Reading a nanobody interface on SpoIIAA-like, one mutation at a time

The target is a SpoIIAA-like protein from Flavobacteriaceae, possibly one domain of it, and the binder is a nanobody. The chemical problem is a mixed surface. One helix presents acidic side chains alongside greasy ones, a short loop follows it, and a nearby strand offers backbone as well as side chains. A binder has to satisfy charge, grease and backbone together. Everything below, structures and outcomes alike, comes from computation, and no experiment has checked it.

Target sequence: MNIIDSPVNSKIIATYTISIGKIYIFDCYVVAEYNEGLHLSFDDYEDVINIIDMHFANRKFGYIANRVNSYSFLLTDAHKYHKALPNLHVYAVVYYSTLARQNVDLENRFFQFNRESFSELSSAIEWVKMAMSKIKETQC
Starting nanobody: EVQLQASGGGLVQAGGSLRLSCAASRSFSKFKLMGWYRQAPGKQRELVASITYKGGEIYPDSVKGRFAISRDNAENTVYLQMNSLKPEDTAVYYCNTNDSGNRRFWGQGTQVTVSS

Numbering is sequential along each chain, not an antibody scheme. In the starting model, the binder's Lys32 (CDR1) paired with the target's Asp53, and its Leu33 packed against Asn50 and Met54. CDR3 reached Asp53, Met54, Ala57 and Asn58. Framework residues Asp61 and Lys64 held the strand around Thr15 to Thr17. This design was the first reference.

1. Grafting I58L and N102R onto the reference loosened its predicted grip on the target, plainly but not drastically. In CDR2, Ile58 had packed on the target's Tyr16, Asn50 and Ile51; Leu58 kept the last two and swapped Tyr16 for Asp47. In CDR3, Asn102 had hydrogen-bonded to Asp53 and packed on Ala57, while Arg102 made only slight contact with Asn58. Losing that polar contact may have mattered, though the pair doesn't separate the two mutations. The reference stayed.

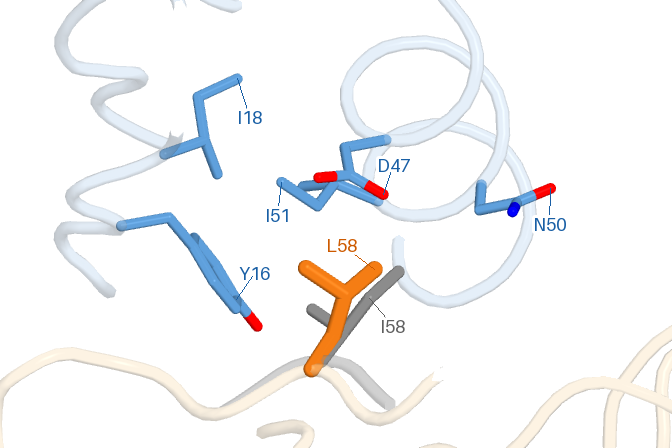
Close-up of I58L near target residues Tyr16, Asp47, Asn50 and Ile51, with the old side chain gray, the new one orange and the target blue. Here and below, any dashes link polar atoms that lie close in one sampled model; the discussion ignores those that don't recur across predictions.

2. Computed N102L plus R104Q vs. the reference; outcome strongly negative for predicted binding. Both sit in CDR3. Asn102 lost its hydrogen bond to the target's Asp53, and Leu102 had only a backbone hydrogen bond to Asn58. Arg104 had hydrogen-bonded to the backbone of Met54 and packed on Ala57; Gln104 kept just the packing. Leucine's side chain can't hydrogen-bond to an acid, a likely part of the loss, but the pair leaves the blame shared. Neither mutation was kept.

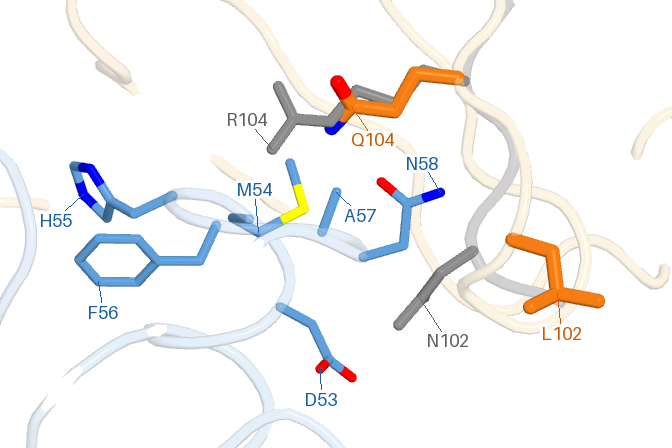
Close-up of N102L and R104Q beside target residues Asp53, Met54, Ala57 and Asn58.

3. In the presence of G56K and R103E, binding to the target appeared enhanced in the model, by a clear margin. Gly56, in CDR2, had no lasting contact with the target; Lys56 formed a salt bridge with Asp47. Residue 103, in CDR3, only grazed the target's Asn58 both before and after. The new pairing of opposite charges probably helped, though R103E wasn't tested separately. Both mutations went into the new reference.

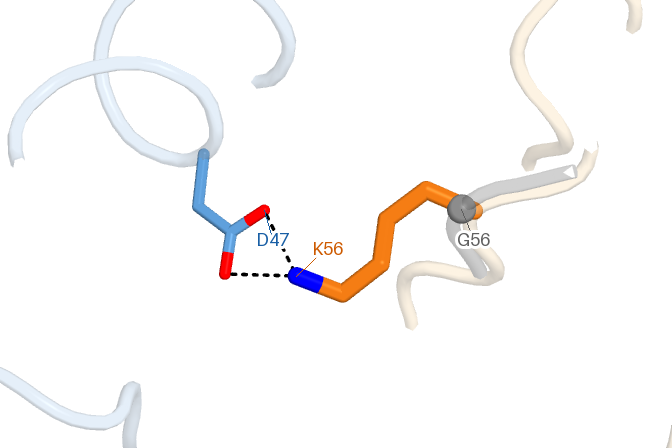
Close-up of G56K facing the target's Asp47.

4. The T52N, N102R variant showed essentially unchanged predicted binding. Thr52, in CDR2, had packed on the target's Asn50; Asn52 hydrogen-bonded to Glu46 instead. In CDR3, Asn102 had by now hydrogen-bonded to Asp53, packed on Asp53 and Ala57, and made a backbone hydrogen bond to Asn58. Arg102 held none of this, and Lys32 also lost its salt bridge with Asp53. The new polar contact at Glu46 may have offset some of that. The reference stood.

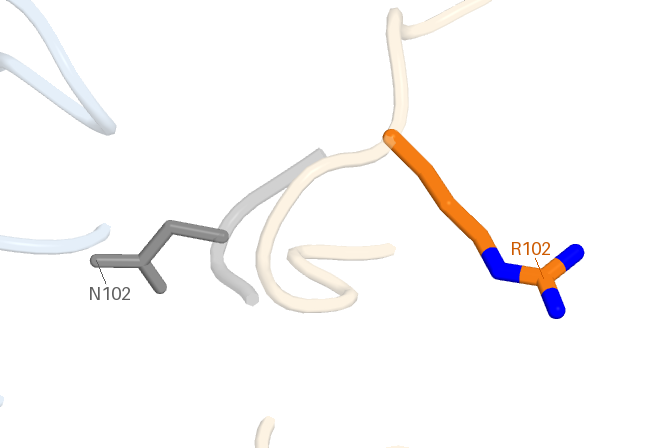
Close-up of N102R, with the old binder laid onto the new pose and no target residue close enough to be drawn.

5. Consider K56H with R104S, which tended to worsen predicted binding severely. In CDR2, Lys56 gave up its salt bridge with the target's Asp47, though His56 still hydrogen-bonded to and packed on that residue. In CDR3, Arg104 had held the backbone of Met54 and packed on Ala57, and Ser104 kept neither contact. Serine is much shorter than arginine, so it may simply not have reached. Nearby contacts from Gly101 and Asn102 went too. The reference was unchanged.

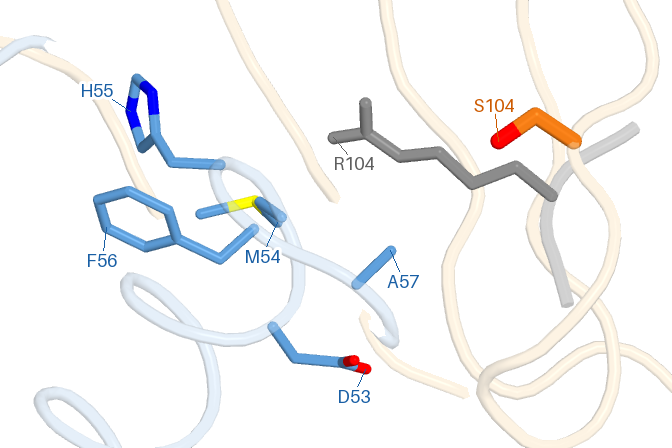
Close-up of R104S near target residues Asp53, Met54, His55 and Ala57.

6. What M34D plus T52E did, basically, was reduce predicted binding by a wide margin. Met34, in CDR1, had only brushed the target's Met54, and Asp34 did the same. In CDR2, Thr52 stopped packing on Asn50, and Glu52 sat close to Glu46, acid beside acid. Leu33 also lost Asn50, and Tyr37 lost its contacts with Met54. A charge placed by greasy Met54 may have contributed, but the pair can't say which mutation did the damage. Both were dropped.

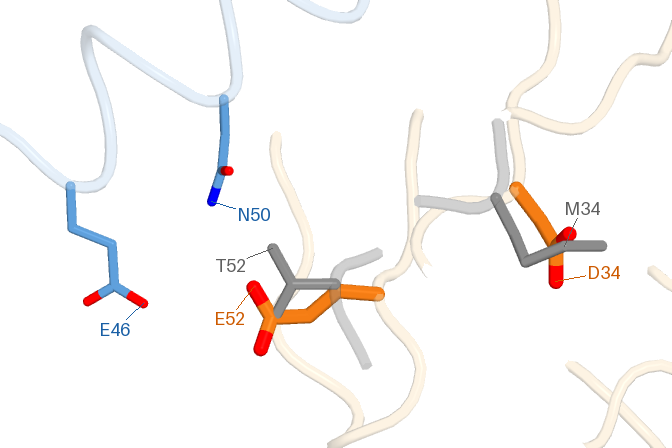
Close-up of M34D and T52E with target residues Glu46 and Asn50.

7. Grafting N102Y and R104I onto the reference loosened its predicted grip on the target, a plain loss. Both CDR3 positions let go: Tyr102 kept none of Asn102's contacts with the target's Asp53, Ala57 and Asn58, and Ile104 kept neither the Met54 backbone nor Ala57. Isoleucine's side chain can't hydrogen-bond, which probably explains part of the change at 104. Ile58 picked up packing on Asp47, evidently not enough to compensate. The reference remained as it was.

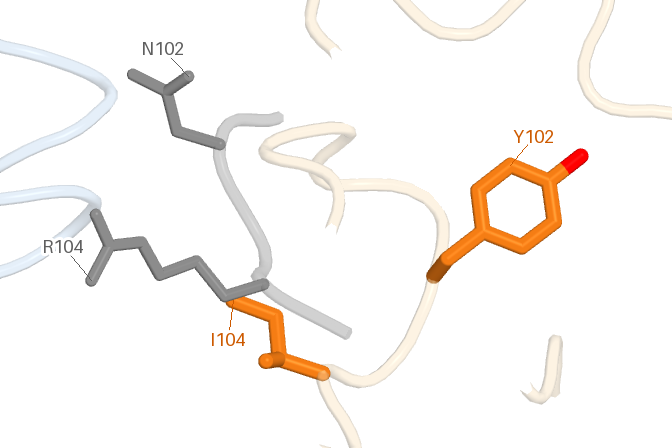
Close-up of N102Y and R104I, with the old binder laid onto the new pose and no target residue close enough to be drawn.

8. Computed T52D vs. the reference; outcome flat for predicted binding. This CDR2 mutation ended Thr52's packing on the target's Asn50 and put Asp52 near Glu46, again acid beside acid. Lys32 lost its salt bridge with Asp53, but Asn98 gained a hydrogen bond to that same residue. The gains and losses may have cancelled. Since this variant stood alone, an acid at 52 doesn't look ruinous in itself. It wasn't carried forward.

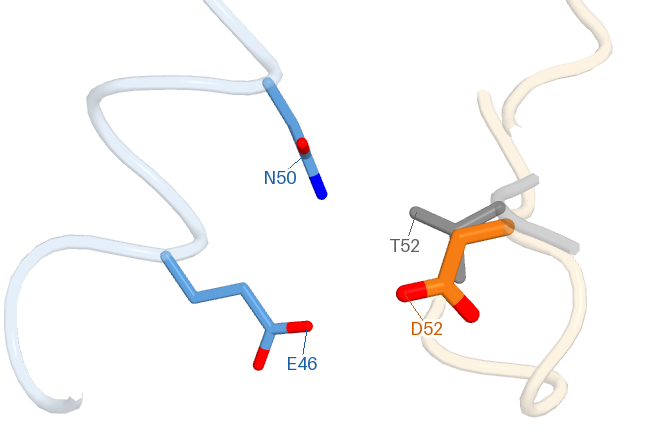
Close-up of T52D near target residues Glu46 and Asn50.

9. In the presence of R104Q, binding to the target appeared enhanced in the model, again by a clear margin. Arg104, in CDR3, had hydrogen-bonded to the backbone of the target's Met54 and packed on Ala57, and Gln104 did exactly the same. The contacts therefore don't explain the gain. They do show that a neutral, polar side chain can do this job without arginine's charge. R104Q joined G56K and R103E in the reference.

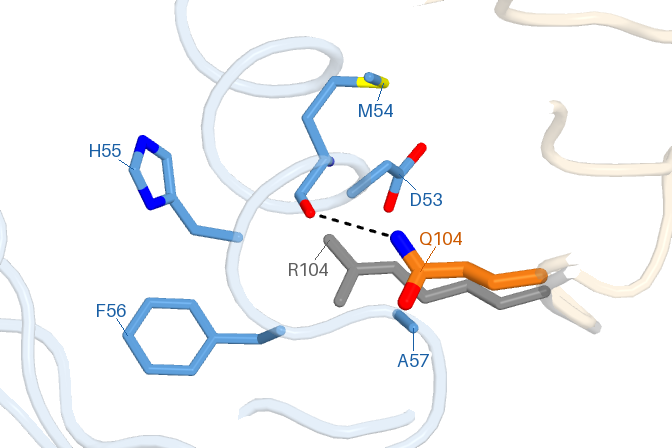
Close-up of R104Q beside target residues Asp53, Met54, His55 and Ala57.

10. The G35N, S50D variant showed much poorer predicted binding. Gly35, in CDR1, had only skimmed the target's Met54, while Ser50, in CDR2, had packed on it. The model couldn't place either new side chain with confidence, so no replacement contacts can be read. Asparagine is far larger than glycine, and aspartate brings charge towards a greasy methionine; either could have hurt. The reference kept Gly35 and Ser50.

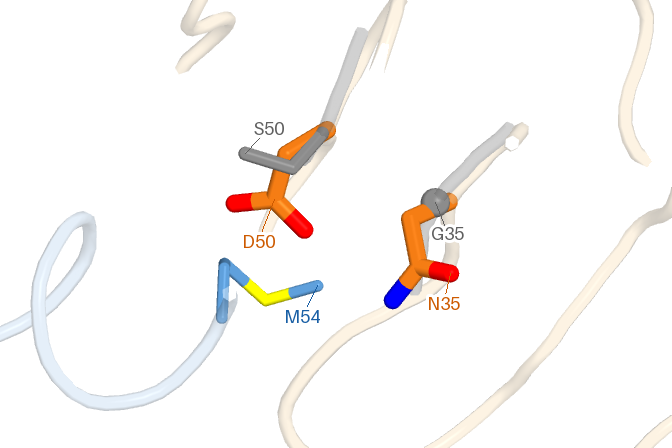
Close-up of G35N and S50D near the target's Met54.

11. Consider N102D with E103A, which tended to worsen predicted binding severely. In CDR3, Asn102 had been bound to the target's Asp53, Ala57 and Asn58, whereas Asp102 merely grazed Asn58. Residue 103 went from a glancing touch on Asn58 to nothing lasting. Putting an acid opposite Asp53 probably brought repulsion, though E103A came along with it. Leu33 and Leu47 lost packing as well. Neither mutation was kept.

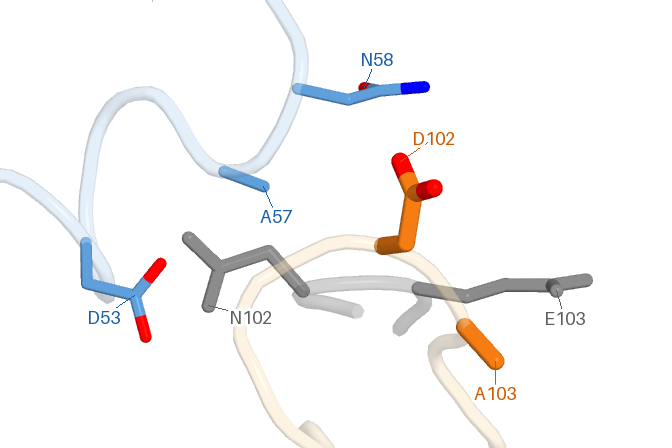
Close-up of N102D and E103A near target residues Asp53, Ala57 and Asn58.

12. What E103N did, basically, was leave predicted binding as it was. Glu103, in CDR3, had made only marginal contact with the target's Asn58, and Asn103 made the same. With so little contact at stake, exchanging a charged side chain for a neutral one probably had little to act on. The reference kept Glu103.

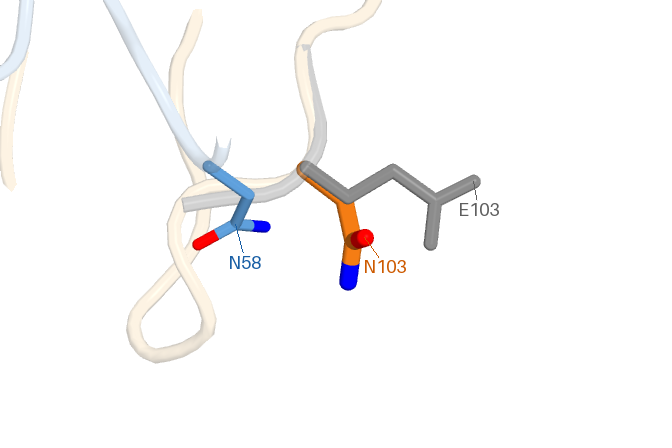
Close-up of E103N near the target's Asn58.

13. Grafting K56S and I58L onto the reference left its predicted grip on the target about unchanged. Both are CDR2 positions. Lys56 had a salt bridge with the target's Asp47, while Ser56 hardly reached it. Leu58 again exchanged Tyr16 for Asp47 and kept Asn50 and Ile51. Either the salt bridge was worth little here or Leu58 made up for it; the pair can't tell. Lys56 and Ile58 stayed.

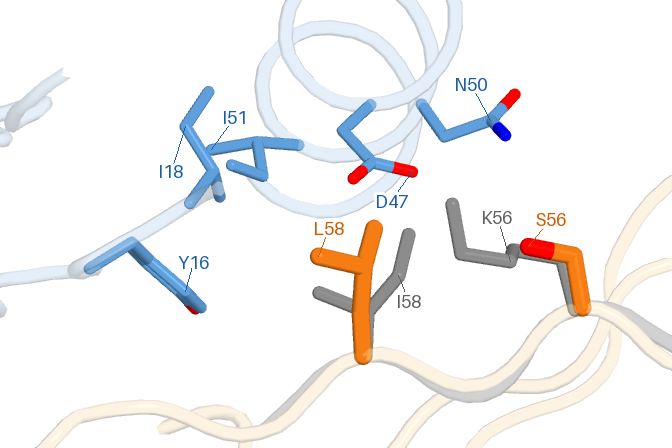
Close-up of K56S and I58L with target residues Tyr16, Asp47, Asn50 and Ile51.

14. Computed G35E plus Y59L vs. the reference; outcome strongly negative for predicted binding. Glu35, in CDR1, touched the target's Met54 as lightly as Gly35 had, and in CDR2 Leu59 matched Tyr59's slight contact with Tyr16. The harm showed next door, where Tyr37 lost its hold on Met54 and Leu33 lost Asn50. A large, charged side chain replacing glycine may have disturbed these neighbours, but Y59L wasn't ruled out. The reference was retained.

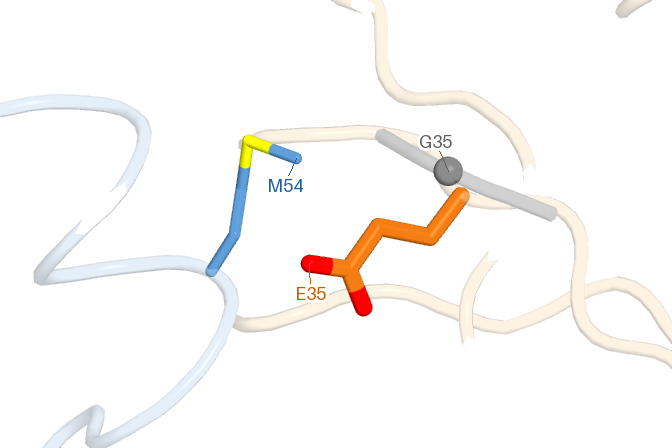
Close-up of G35E near the target's Met54.

15. In the presence of N102Y, binding to the target appeared greatly diminished in the model. Here the CDR3 mutation stood alone. Asn102's contacts with the target's Asp53, Ala57 and Asn58 all vanished, and Tyr102 made no lasting ones. Tyr37 and Gln104 also lost their hydrogen bonds to the Met54 backbone. Tyrosine is much bulkier than asparagine and probably didn't fit the same space. Asn102 stayed in the reference.

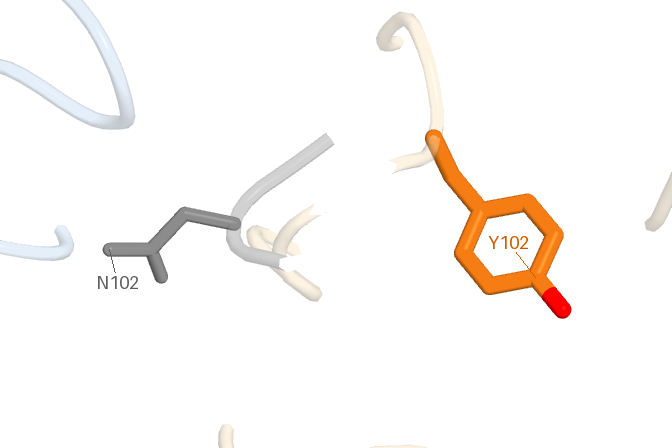
Close-up of N102Y, with the old binder laid onto the new pose and no target residue close enough to be drawn.

16. The T52N, I58V variant showed better predicted binding, by a clear margin. In CDR2, Thr52 gave up packing on the target's Asn50, and Asn52 hydrogen-bonded to Glu46. Val58 kept Tyr16 and Ile51 and traded Asn50 for Asp47, while Lys56 also came to pack on Glu46. A neutral amide can bond to an acid without like-charge repulsion, which may have helped, but the credit belongs to the pair. Both mutations entered the reference.

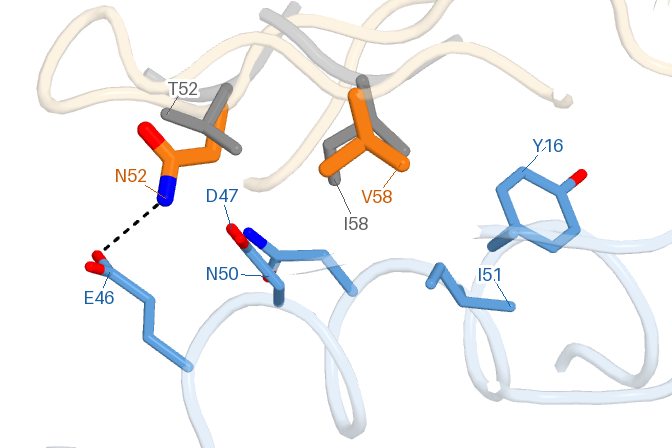
Close-up of T52N and I58V with target residues Tyr16, Glu46, Asp47, Asn50 and Ile51.

That last reference was the best design overall, predicted to bind far better than the start. It carries T52N, G56K, I58V, R103E and R104Q.

Final nanobody: EVQLQASGGGLVQAGGSLRLSCAASRSFSKFKLMGWYRQAPGKQRELVASINYKGKEVYPDSVKGRFAISRDNAENTVYLQMNSLKPEDTAVYYCNTNDSGNEQFWGQGTQVTVSS

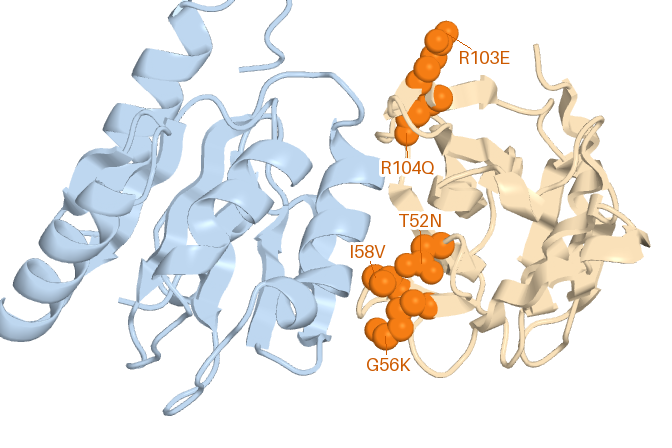
The whole final complex, with the target pale blue, the binder pale orange and the side chains that differ from the start shown as orange spheres.

What does this target want from a binder? The predictions favor asparagine at 102, a compact, neutral polar residue touching Asp53, Ala57 and Asn58. Tyrosine failed there alone, and leucine and aspartate failed in pairs; arginine broke even once, beside T52N. At 104, they favor a side chain long and polar enough to reach the Met54 backbone. Glutamine beat arginine, while serine and isoleucine appeared only in losing pairs.

Facing the acidic end of the helix, the final model has Asn52 and Lys54 on Glu46 and Lys56 on Asp47. Neutral or positive side chains make sense there, but the evidence for Lys56 is mixed, and an acid at 52 was neutral alone. Position 58 wants a greasy side chain: valine came with a gain, leucine with none.

Around Met54, Leu33, Tyr37, Leu47 and Ser50 supply mostly packing, and the predictions favor leaving Gly35 and Ser50 alone, since every pair that changed them lost heavily. Asp61 and Lys64 hold the strand and were never varied, so keeping them is the cautious choice. Position 103 barely meets the target and seems to offer little to gain.